# A minibinder against a *Treponema* zinc-ribbon protein: candidate substitutions and their predicted effects

The target is a zinc-ribbon domain-containing protein from *Treponema*.

Target sequence: MMTNVCSGCGREIEKNFVYCPWCGIQLIRKESREYQNLFFEQVERKRRTEQEQKLQNVGKQLDELEKELDVLVLCAELAR

Starting binder sequence: SPPSPSEEERQIRKAIALEKVIAETEELQRVVAEIRAMVEGGIDMDKARRMLAASIADQKRLVADLNAVKAN

Here is the predicted structure of the unmutated complex.
């Protein structure tokens, strides 16, 4: 049974619903739990993806800093 | 399902460590920019290079550690 459930709150589901509106998850017991798990998994996956991107970006920045430092040393030697 | 308490603590520690690496890397970027400006003045680059190279290597190792433990 497919449902369009709210989330956060403030969002109210019409009748014909099978869900709770106020926290997004109400009661169609098993289905509520499955929706909750899916939501948590999506949030977690998004967080993991963002963290992975930050790690890759800072690693790239460090590689570029290392190359820039080498260039600066060379420039300083040539200017002598 | 929600992560266990110990798993949640691990995630918080990883996020804090990542933010520290990001902040230190930004500081290194500022220091390198200052050294670039001083190169024209004949600064002794050998000491500055050793200190910066060591700090960059430390941050790269921390990034590698964070990549290794993010799976669990």
């Amino acid at each position: 049974m497919m449902t369009n459930v709210c989330s956060g709150c403030g969002r109210e589901i019409e009748k014909n619903f099978v869900y709770c509106p106020w926290c997004g998850i109400q009661l169609i017991r098993k289905e509520s739990r499955e929706y909750q798990n899916l939501f948590f998994e999506q949030v977690e996956r998004k967080r993991r993806t963002e963290q992975e991107q930050k790690l890759q970006n800072v690693g790239k920045q460090l590689d570029e800093l290392e190359k820039e430092l080498d260039v600066l040393v060379l420039c300083a030697e040539l200017a002598r | 399902s929600p992560p266990s308490p110990s798993e949640e603590e691990r995630q918080i520690r990883k996020a804090i460590a990542l933010e520290k690496v990001i902040a230190e890397t930004e500081e290194l970027q500022r220091v390198v920019a200052e050294i670039r400006a001083m190169v024209e003045g004949g600064i002794d680059m050998d000491k500055a290079r050793r200190m910066l190279a060591a700090s960059i290597a430390d941050q790269k190792r921390l990034v590698a550690d964070l990549n290794a433990v993010k799976a669990n």

All structures and binding effects reported here are computed, and however plausible they look, none has been measured.

## 1. L18M

The first candidate carries a single substitution, L18M, in the binder's first helix. The L18M variant is predicted to engage the target less strongly than the incumbent, here the starting design, does. In the incumbent, the binder's L18 packs against the target's Q51, K54 and L55, a mostly greasy patch with polar edges. The model finds no reliable placement for M18, so its new contacts cannot be described. Methionine is still hydrophobic but longer and more flexible than leucine, which may make it harder to hold in the same space. The incumbent stays as it is.

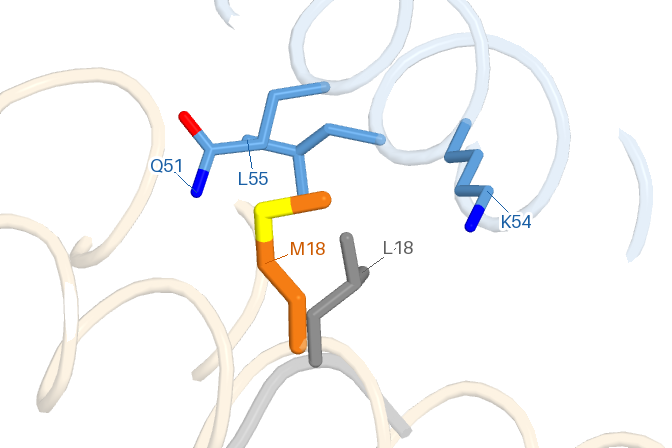
Close-up of L18M, with the old side chain in gray, the new one in orange and the target's Q51, K54 and L55 in blue. In every panel, a dashed line is a polar contact in that particular model; the text counts only contacts that most of the models share.

## 2. L18E

The same helix 1 position now receives an acid, L18E. Binding with L18E is predicted to worsen. The leucine being replaced rests on the target's Q51, K54 and L55. Glutamate could in principle attract the positive K54, but the model does not place E18 with any confidence, and no such pairing can be claimed. A likely reason for the loss is that a charged group gives up the hydrophobic contact with L55. L18 is kept.

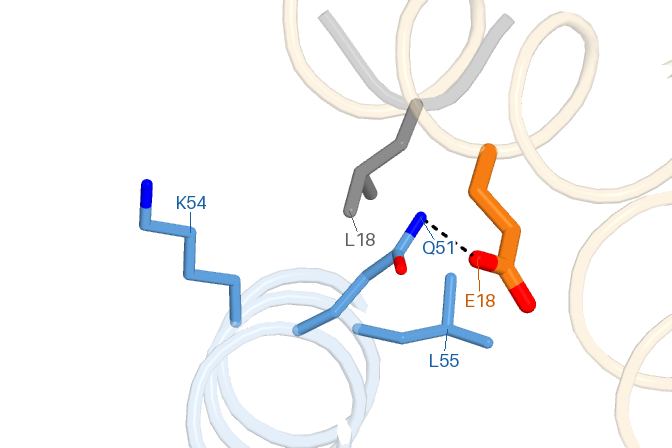
Close-up of L18E beside the target's Q51, K54 and L55.

## 3. L18Q and E19I

This candidate changes two neighbors in helix 1, L18Q and E19I. In this model, the pair renders the binder less sticky toward the target. Before the change, L18 packs on the target's Q51, K54 and L55, while the binder's E19 forms a salt bridge with K54. Neither Q18 nor I19 settles into a trustworthy position. The pair puts a polar side chain where a greasy one was and removes the negative charge facing K54; either change, or both, could account for the drop. Neither substitution is carried forward.

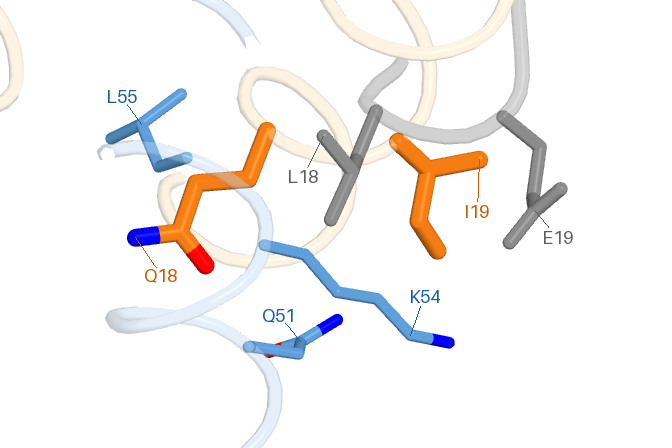
Close-up of L18Q and E19I beside the target's Q51, K54 and L55.

## 4. E19P and I22Y

Two more helix 1 residues change together here, E19P and I22Y. The double variant is predicted to engage the target less strongly than the incumbent does. E19 supplies the salt bridge to the target's K54, and I22, one turn further along, packs on K54 and V58. Confidence in the new placements of P19 and Y22 is too low to read contacts from them. Proline tends to disrupt a helix when placed inside one, which may contribute, but the larger, aromatic Y22 arrives at the same time and the two effects cannot be separated. The incumbent remains the starting design.

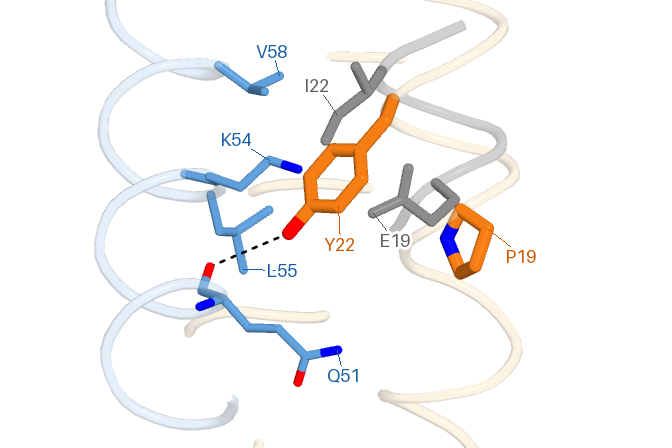
Close-up of I22Y and E19P beside the target's Q51, K54, L55 and V58.

## 5. Q11R

The substitution is Q11R, near the start of helix 1. Binding with Q11R is predicted to improve. Q11 makes a hydrogen bond to the target's E44; R11 makes a salt bridge with the same residue, although it also sits near the target's R47, a like charge. The attraction between opposite charges at E44 may outweigh that repulsion. Nearby, the binder's K14 gains packing on the target's Q51 and V39 gains packing on L72, while P2 loses F40 and L18 loses Q51. Q11R is carried forward and defines the new incumbent.

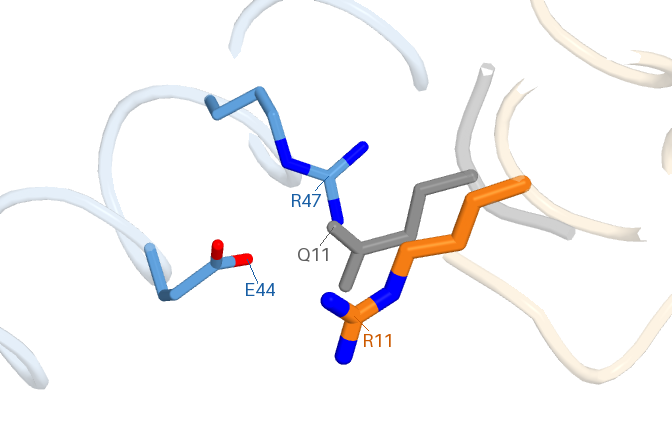
Close-up of Q11R beside the target's E44 and R47.

## 6. L66F

Attention moves to helix 2, where the substitution is L66F. In this model, L66F renders the binder less sticky toward the target. The binder's L66 packs on the target's L55, one hydrophobic side chain against another. F66 is hydrophobic as well, yet the prediction gives it no dependable position. Its bulkier aromatic ring may not fit the space that leucine fills. The Q11R design stays the incumbent.

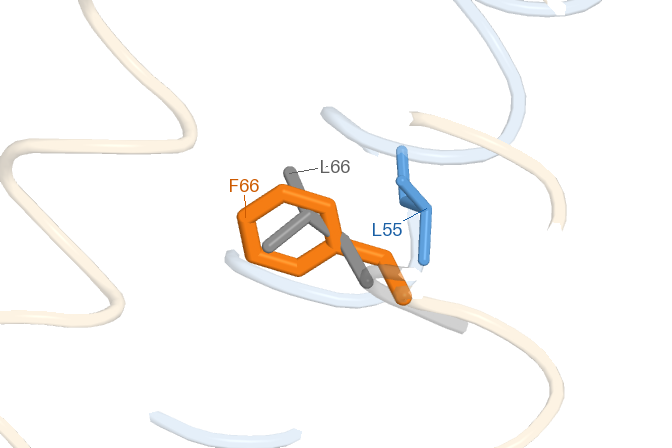
Close-up of L66F beside the target's L55.

## 7. K14F and V31K

Two helix 1 positions change together, K14F and V31K. The double variant is predicted to engage the target more strongly than the incumbent does. K14 packs on the target's Q51, and F14 still does, now with an aromatic ring in place of a charged chain. Position 31 has no steady target contact before or after. Elsewhere, P2 regains F40, L18 regains Q51 and V32 adds L69, whereas M45 loses A76 and L52 loses L69. The extra hydrophobic surface at position 14 may help, but V31K is not tested alone. Both substitutions join Q11R in the new incumbent.

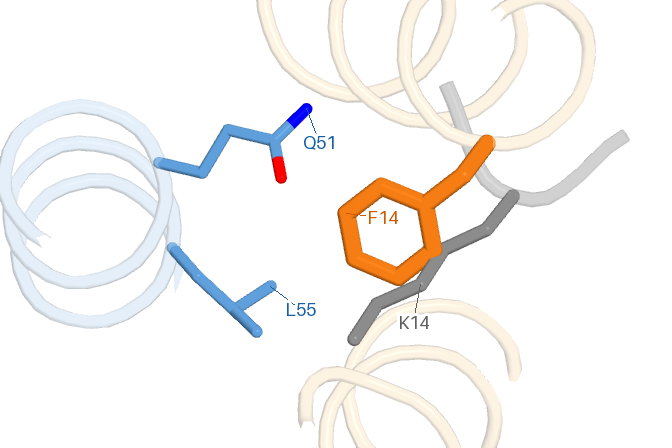
Close-up of K14F beside the target's Q51 and L55.

## 8. K31V and K70A

This candidate restores the original valine with K31V and trims a helix 2 lysine with K70A. Binding with K31V and K70A is predicted to worsen. K31 touches nothing steadily, and neither does V31. K70, by contrast, packs on the target's E52 and L55 and forms a salt bridge with E52, all of which A70 gives up. M45 regains A76 and L52 regains L69, while V32 and I56 each lose L69. The missing salt bridge is a plausible cause, though the change at 31 cannot be excluded. Both lysines stay.

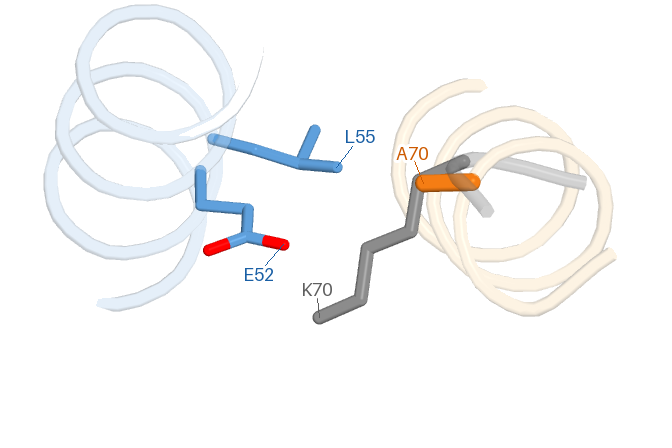
Close-up of K70A beside the target's E52 and L55.

## 9. Q59R

The single substitution is Q59R, in helix 2. In this model, Q59R renders the binder no more or less sticky toward the target, to within a small margin. Q59 packs on the target's L62, and R59 does the same. The binder's V21 loses its packing on V58. The long arginine chain can probably cover L62 much as glutamine does, which would leave little to gain or lose. The incumbent keeps Q59.

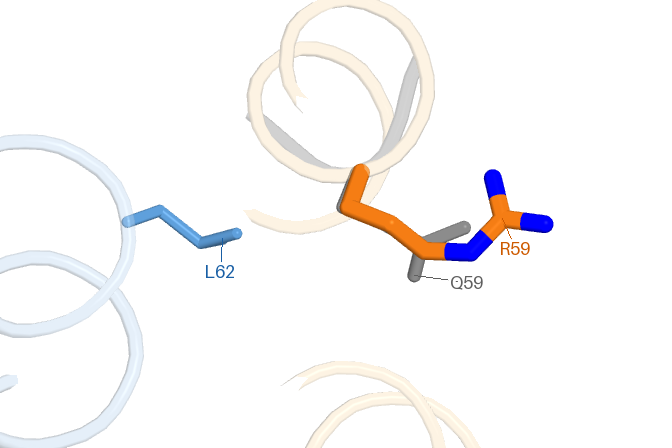
Close-up of Q59R beside the target's L62.

## 10. Q29L and L66N

One residue on each helix changes, Q29L on helix 1 and L66N on helix 2. The double variant is predicted to engage the target far less strongly than the incumbent does. Q29 packs on the target's L65, and the binder's L66 packs on L55. Neither L29 nor N66 has a placement worth interpreting. Replacing a leucine that faces L55 with polar asparagine may well be costly, but the pair does not reveal how much of this large loss belongs to each position. Neither change is kept.

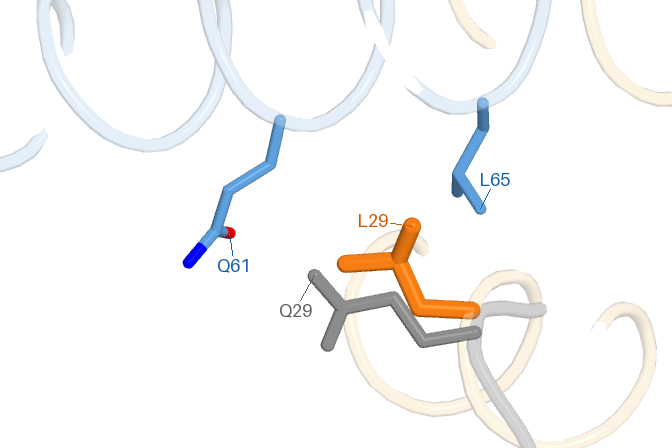
Close-up of Q29L, with the variant laid onto the earlier design's pose, beside the target's Q61 and L65.

## 11. T25M and R36H

Two helix 1 residues change here, T25M and R36H. Binding with T25M and R36H is predicted to hold at about the same level. T25 packs on the target's V58 and L62; M25 keeps both and adds Q61. R36 forms a salt bridge with E68 and packs on L72; H36 makes a hydrogen bond to E68 instead and packs on E68 and L72. The added reach of methionine may offset the weaker charge pairing of histidine, but the two are not tested apart. The incumbent is unchanged.

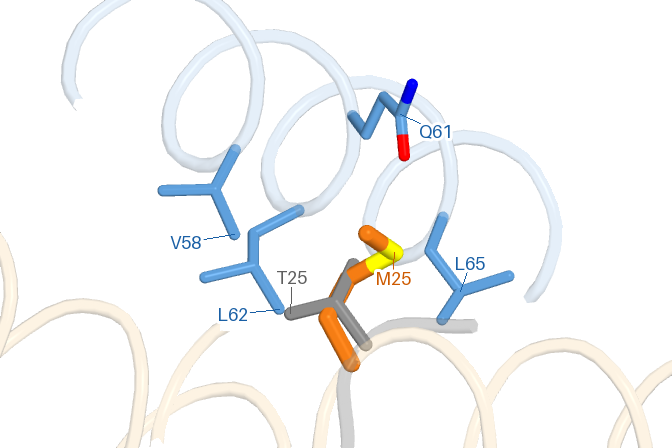
Close-up of T25M beside the target's V58, Q61, L62 and L65.

## 12. V32R and N67D

The substitutions are V32R in helix 1 and N67D in helix 2. In this model, the pair renders the binder about as sticky toward the target as before. V32 packs on the target's L65, E68 and L69; R32 keeps L65 and forms a salt bridge with E68. The binder's R36 loses its own salt bridge with that same E68, so one charge pair seems to replace another. D67 still packs on L55, as N67 does, but lies near E52, a like charge. L52 gains packing on L69. V32 and N67 are retained.

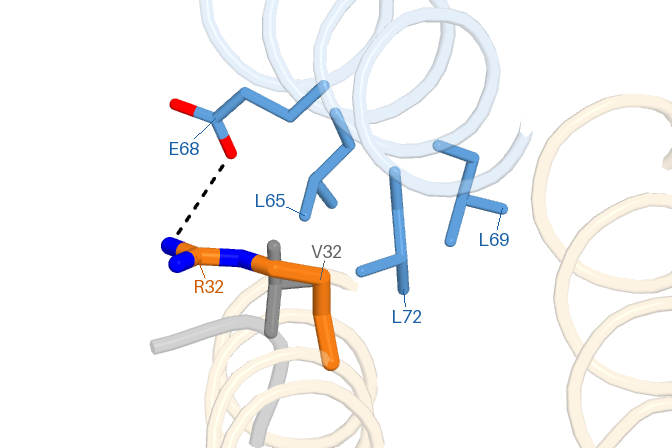
Close-up of V32R beside the target's L65, E68, L69 and L72.

## 13. S1Y and N72F

Both ends of the binder change at once, S1Y and N72F, each in a loop. The double variant is predicted to engage the target about as strongly as the incumbent does. S1 makes a hydrogen bond through its backbone to the target's N37, and Y1 has no steady contact. N72 makes a backbone hydrogen bond to R47; F72 keeps it and adds packing on R48, Q51, E52 and L55. Meanwhile P2 loses F40 and F14 loses Q51. The new aromatic contacts may simply balance what is lost. The incumbent is not replaced.

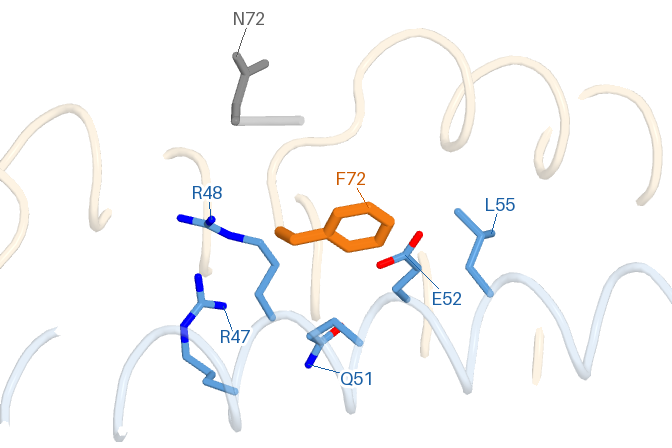
Close-up of N72F, with the old binder laid onto the new pose, beside the target's R47, R48, Q51, E52 and L55.

## 14. V39I and S55A

This candidate combines V39I in helix 1 with S55A in helix 2. Binding with V39I and S55A is predicted to improve. V39 packs on the target's L72, and the slightly larger I39 reaches both L72 and C75. S55 has no steady contact, while A55 just grazes L69. Elsewhere, F14 gains L55, L28 gains L65 and M45 gains A76; L18 gives up Q51 and K54, and V21 gives up V58. A little more hydrophobic surface may favor this greasy stretch, though the share of each substitution is unknown. Both are carried forward with Q11R, K14F and V31K.

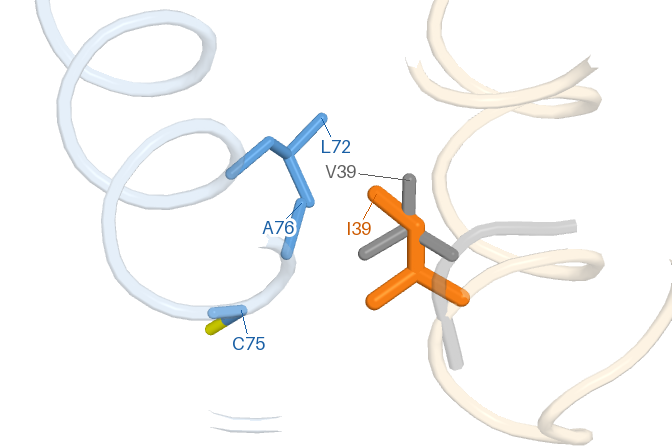
Close-up of V39I beside the target's L72, C75 and A76.

## 15. I56A and Q59V

Two helix 2 residues change, I56A and Q59V. In this model, the pair renders the binder neither clearly more nor clearly less sticky toward the target. I56 packs on the target's L69, and the much smaller A56 makes only marginal contact there. Q59 hydrogen-bonds through its side chain to the backbone of L62 and packs on E66 and L69; V59 keeps the packing but cannot make that bond. The binder's A55 now packs on L69, which may make up for part of the loss. The incumbent keeps I56 and Q59.

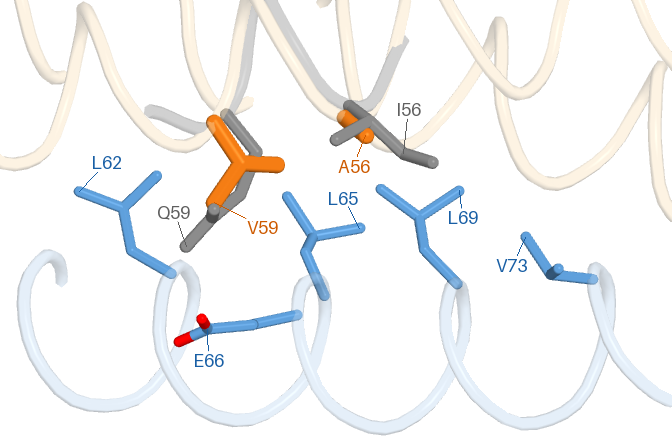
Close-up of Q59V and I56A beside the target's L62, L65, E66, L69 and V73.

## 16. I22G and R49L

The substitutions are I22G in helix 1 and R49L in helix 2. The double variant is predicted to engage the target far less strongly than the incumbent does. I22 packs on the target's K54 and V58, and G22 is left with only a faint touch on V58. R49 gives up its side-chain hydrogen bond to the backbone of A76, while L49 packs on L69, L72 and V73. L18 regains Q51 and K54, and T25 trades V58 for Q61; F14 loses L55 and L28 loses L65. Glycine has no side chain to fill the space at 22, a likely contributor, but the pair leaves the cause unproven. Neither change is adopted.

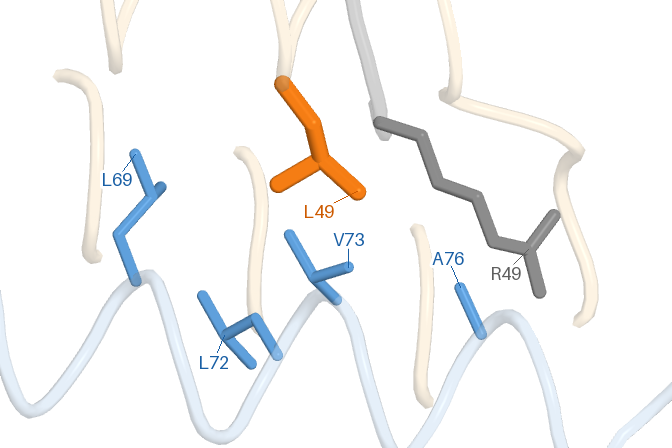
Close-up of R49L, with the old binder laid onto the new pose, beside the target's L69, L72, V73 and A76.

## 17. L66E

The single substitution is L66E, in helix 2. Binding with L66E is predicted to worsen. In the incumbent, the binder's L66 packs on the target's V58 and L62. The variant adopts a different pose, in which E66 lies against the target's E52 and L55. Placing a negative charge beside the acidic E52, and losing a hydrophobic contact, probably disfavors the complex. L66 stays.

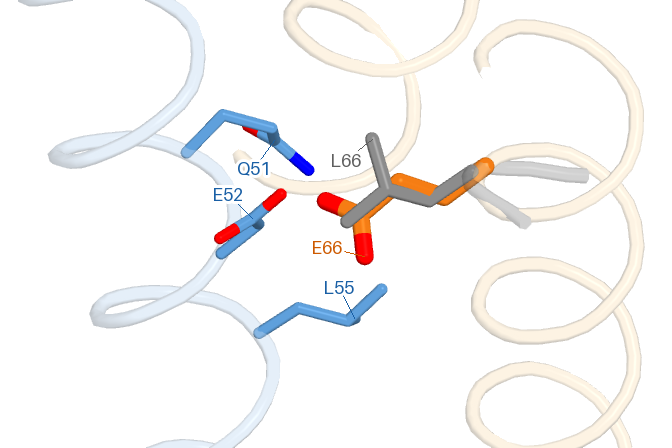
Close-up of L66E, with the old binder laid onto the new pose, beside the target's Q51, E52 and L55.

## 18. L18R and Q59K

This candidate pairs L18R in helix 1 with Q59K in helix 2. In this model, the pair renders the binder less sticky toward the target. L18 packs on the target's L55. R18 keeps that contact and gains a hydrogen bond and packing with Q51, but comes close to R47, a like charge. K59 exchanges the hydrogen bond to the backbone of L62 for a salt bridge with the target's E66, still packing on E66 and L69. T25 and Q29 gain Q61 and the binder's L66 gains L55, yet F14 loses both Q51 and L55. Repulsion near R47 may play a part, though the pair does not isolate it. The incumbent is unchanged.

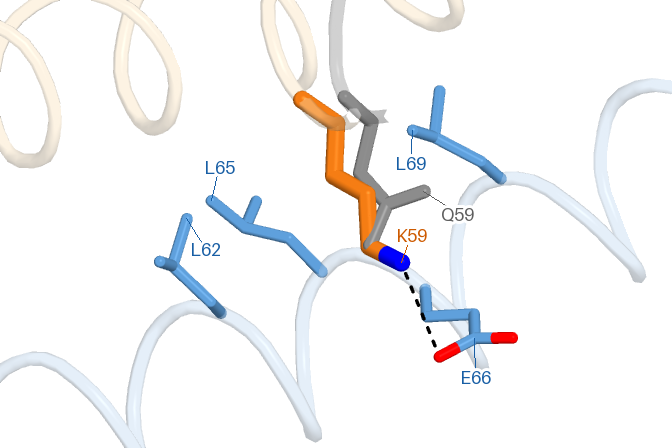
Close-up of Q59K beside the target's L62, L65, E66 and L69.

## 19. A15S

The substitution is A15S, in helix 1. The A15S variant is predicted to engage the target about as strongly as the incumbent does. A15 lies at the edge of the interface, with only a slight touch on the target's Q51, and S15 has the same. M45 loses its packing on A76. So small a change at so marginal a position probably has little to act on. A15 is retained.

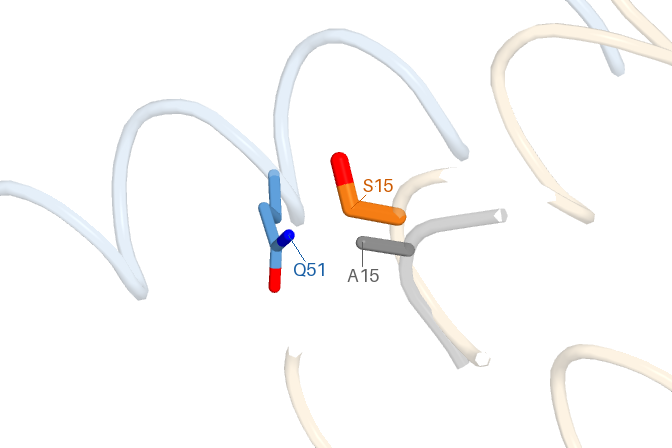
Close-up of A15S beside the target's Q51.

## Final design

The overall best is the design that combines Q11R, K14F, V31K, V39I and S55A. It is predicted to bind far more strongly than the starting design.

Final binder sequence: SPPSPSEEERRIRFAIALEKVIAETEELQRKVAEIRAMIEGGIDMDKARRMLAAAIADQKRLVADLNAVKAN

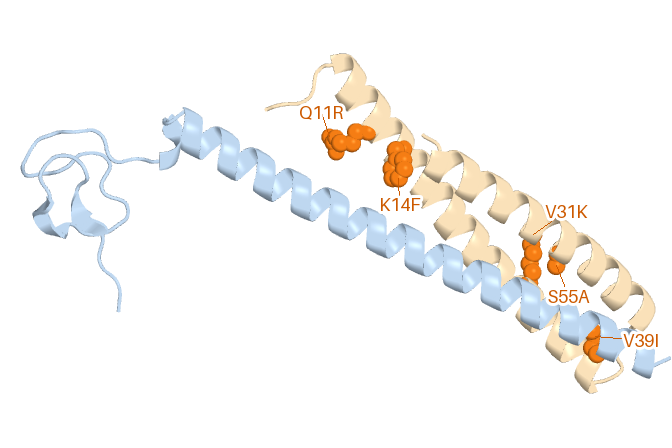
The whole final complex, with the target in pale blue, the binder in pale orange and the side chains that differ from the start as orange spheres.

## What this target wants from a binder

The predictions favor a two-helix binder that lays a hydrophobic stripe along the target's helical surface, with charged and polar contacts at its edges. In helix 1, F14, L18, I22, T25, L28, V32 and I39 follow the target from Q51 and L55 through V58, L62 and L65 to L72 and C75. In helix 2, M45, L52, I56 and L66 cover A76, L72, V73, L69, V58 and L62.

Leucine is the favored side chain at 18 and 66. At 18, methionine and glutamate each lose alone, and glutamine and arginine lose in pairs. At 66, phenylalanine and glutamate lose alone, and asparagine loses in a pair. Charge, polarity and altered size or shape are all best avoided there. Position 22 probably wants a medium-sized hydrophobe, since tyrosine and glycine both lose, but only alongside other changes.

At the edges, charge should complement the target. Arginine at 11 helps on its own, perhaps through E44, although the final model shows it against R47 instead. E19 pairs with K54, and the losses on replacing it suggest keeping it, again only from pairs. K70 appears useful opposite E52, with the same doubt. Phenylalanine at 14 and isoleucine at 39 arrive in improved pairs, so they are promising rather than proven.

Other positions look forgiving. Position 59 accepts arginine alone, and valine when paired with I56A; position 15 accepts serine. The paired changes at 25 and 36, at 32 and 67, and at 1 and 72 also leave predicted binding about level, though opposing effects could hide within each pair. The predictions therefore favor protecting the leucines first, matching charges second, and exploring these tolerant positions last.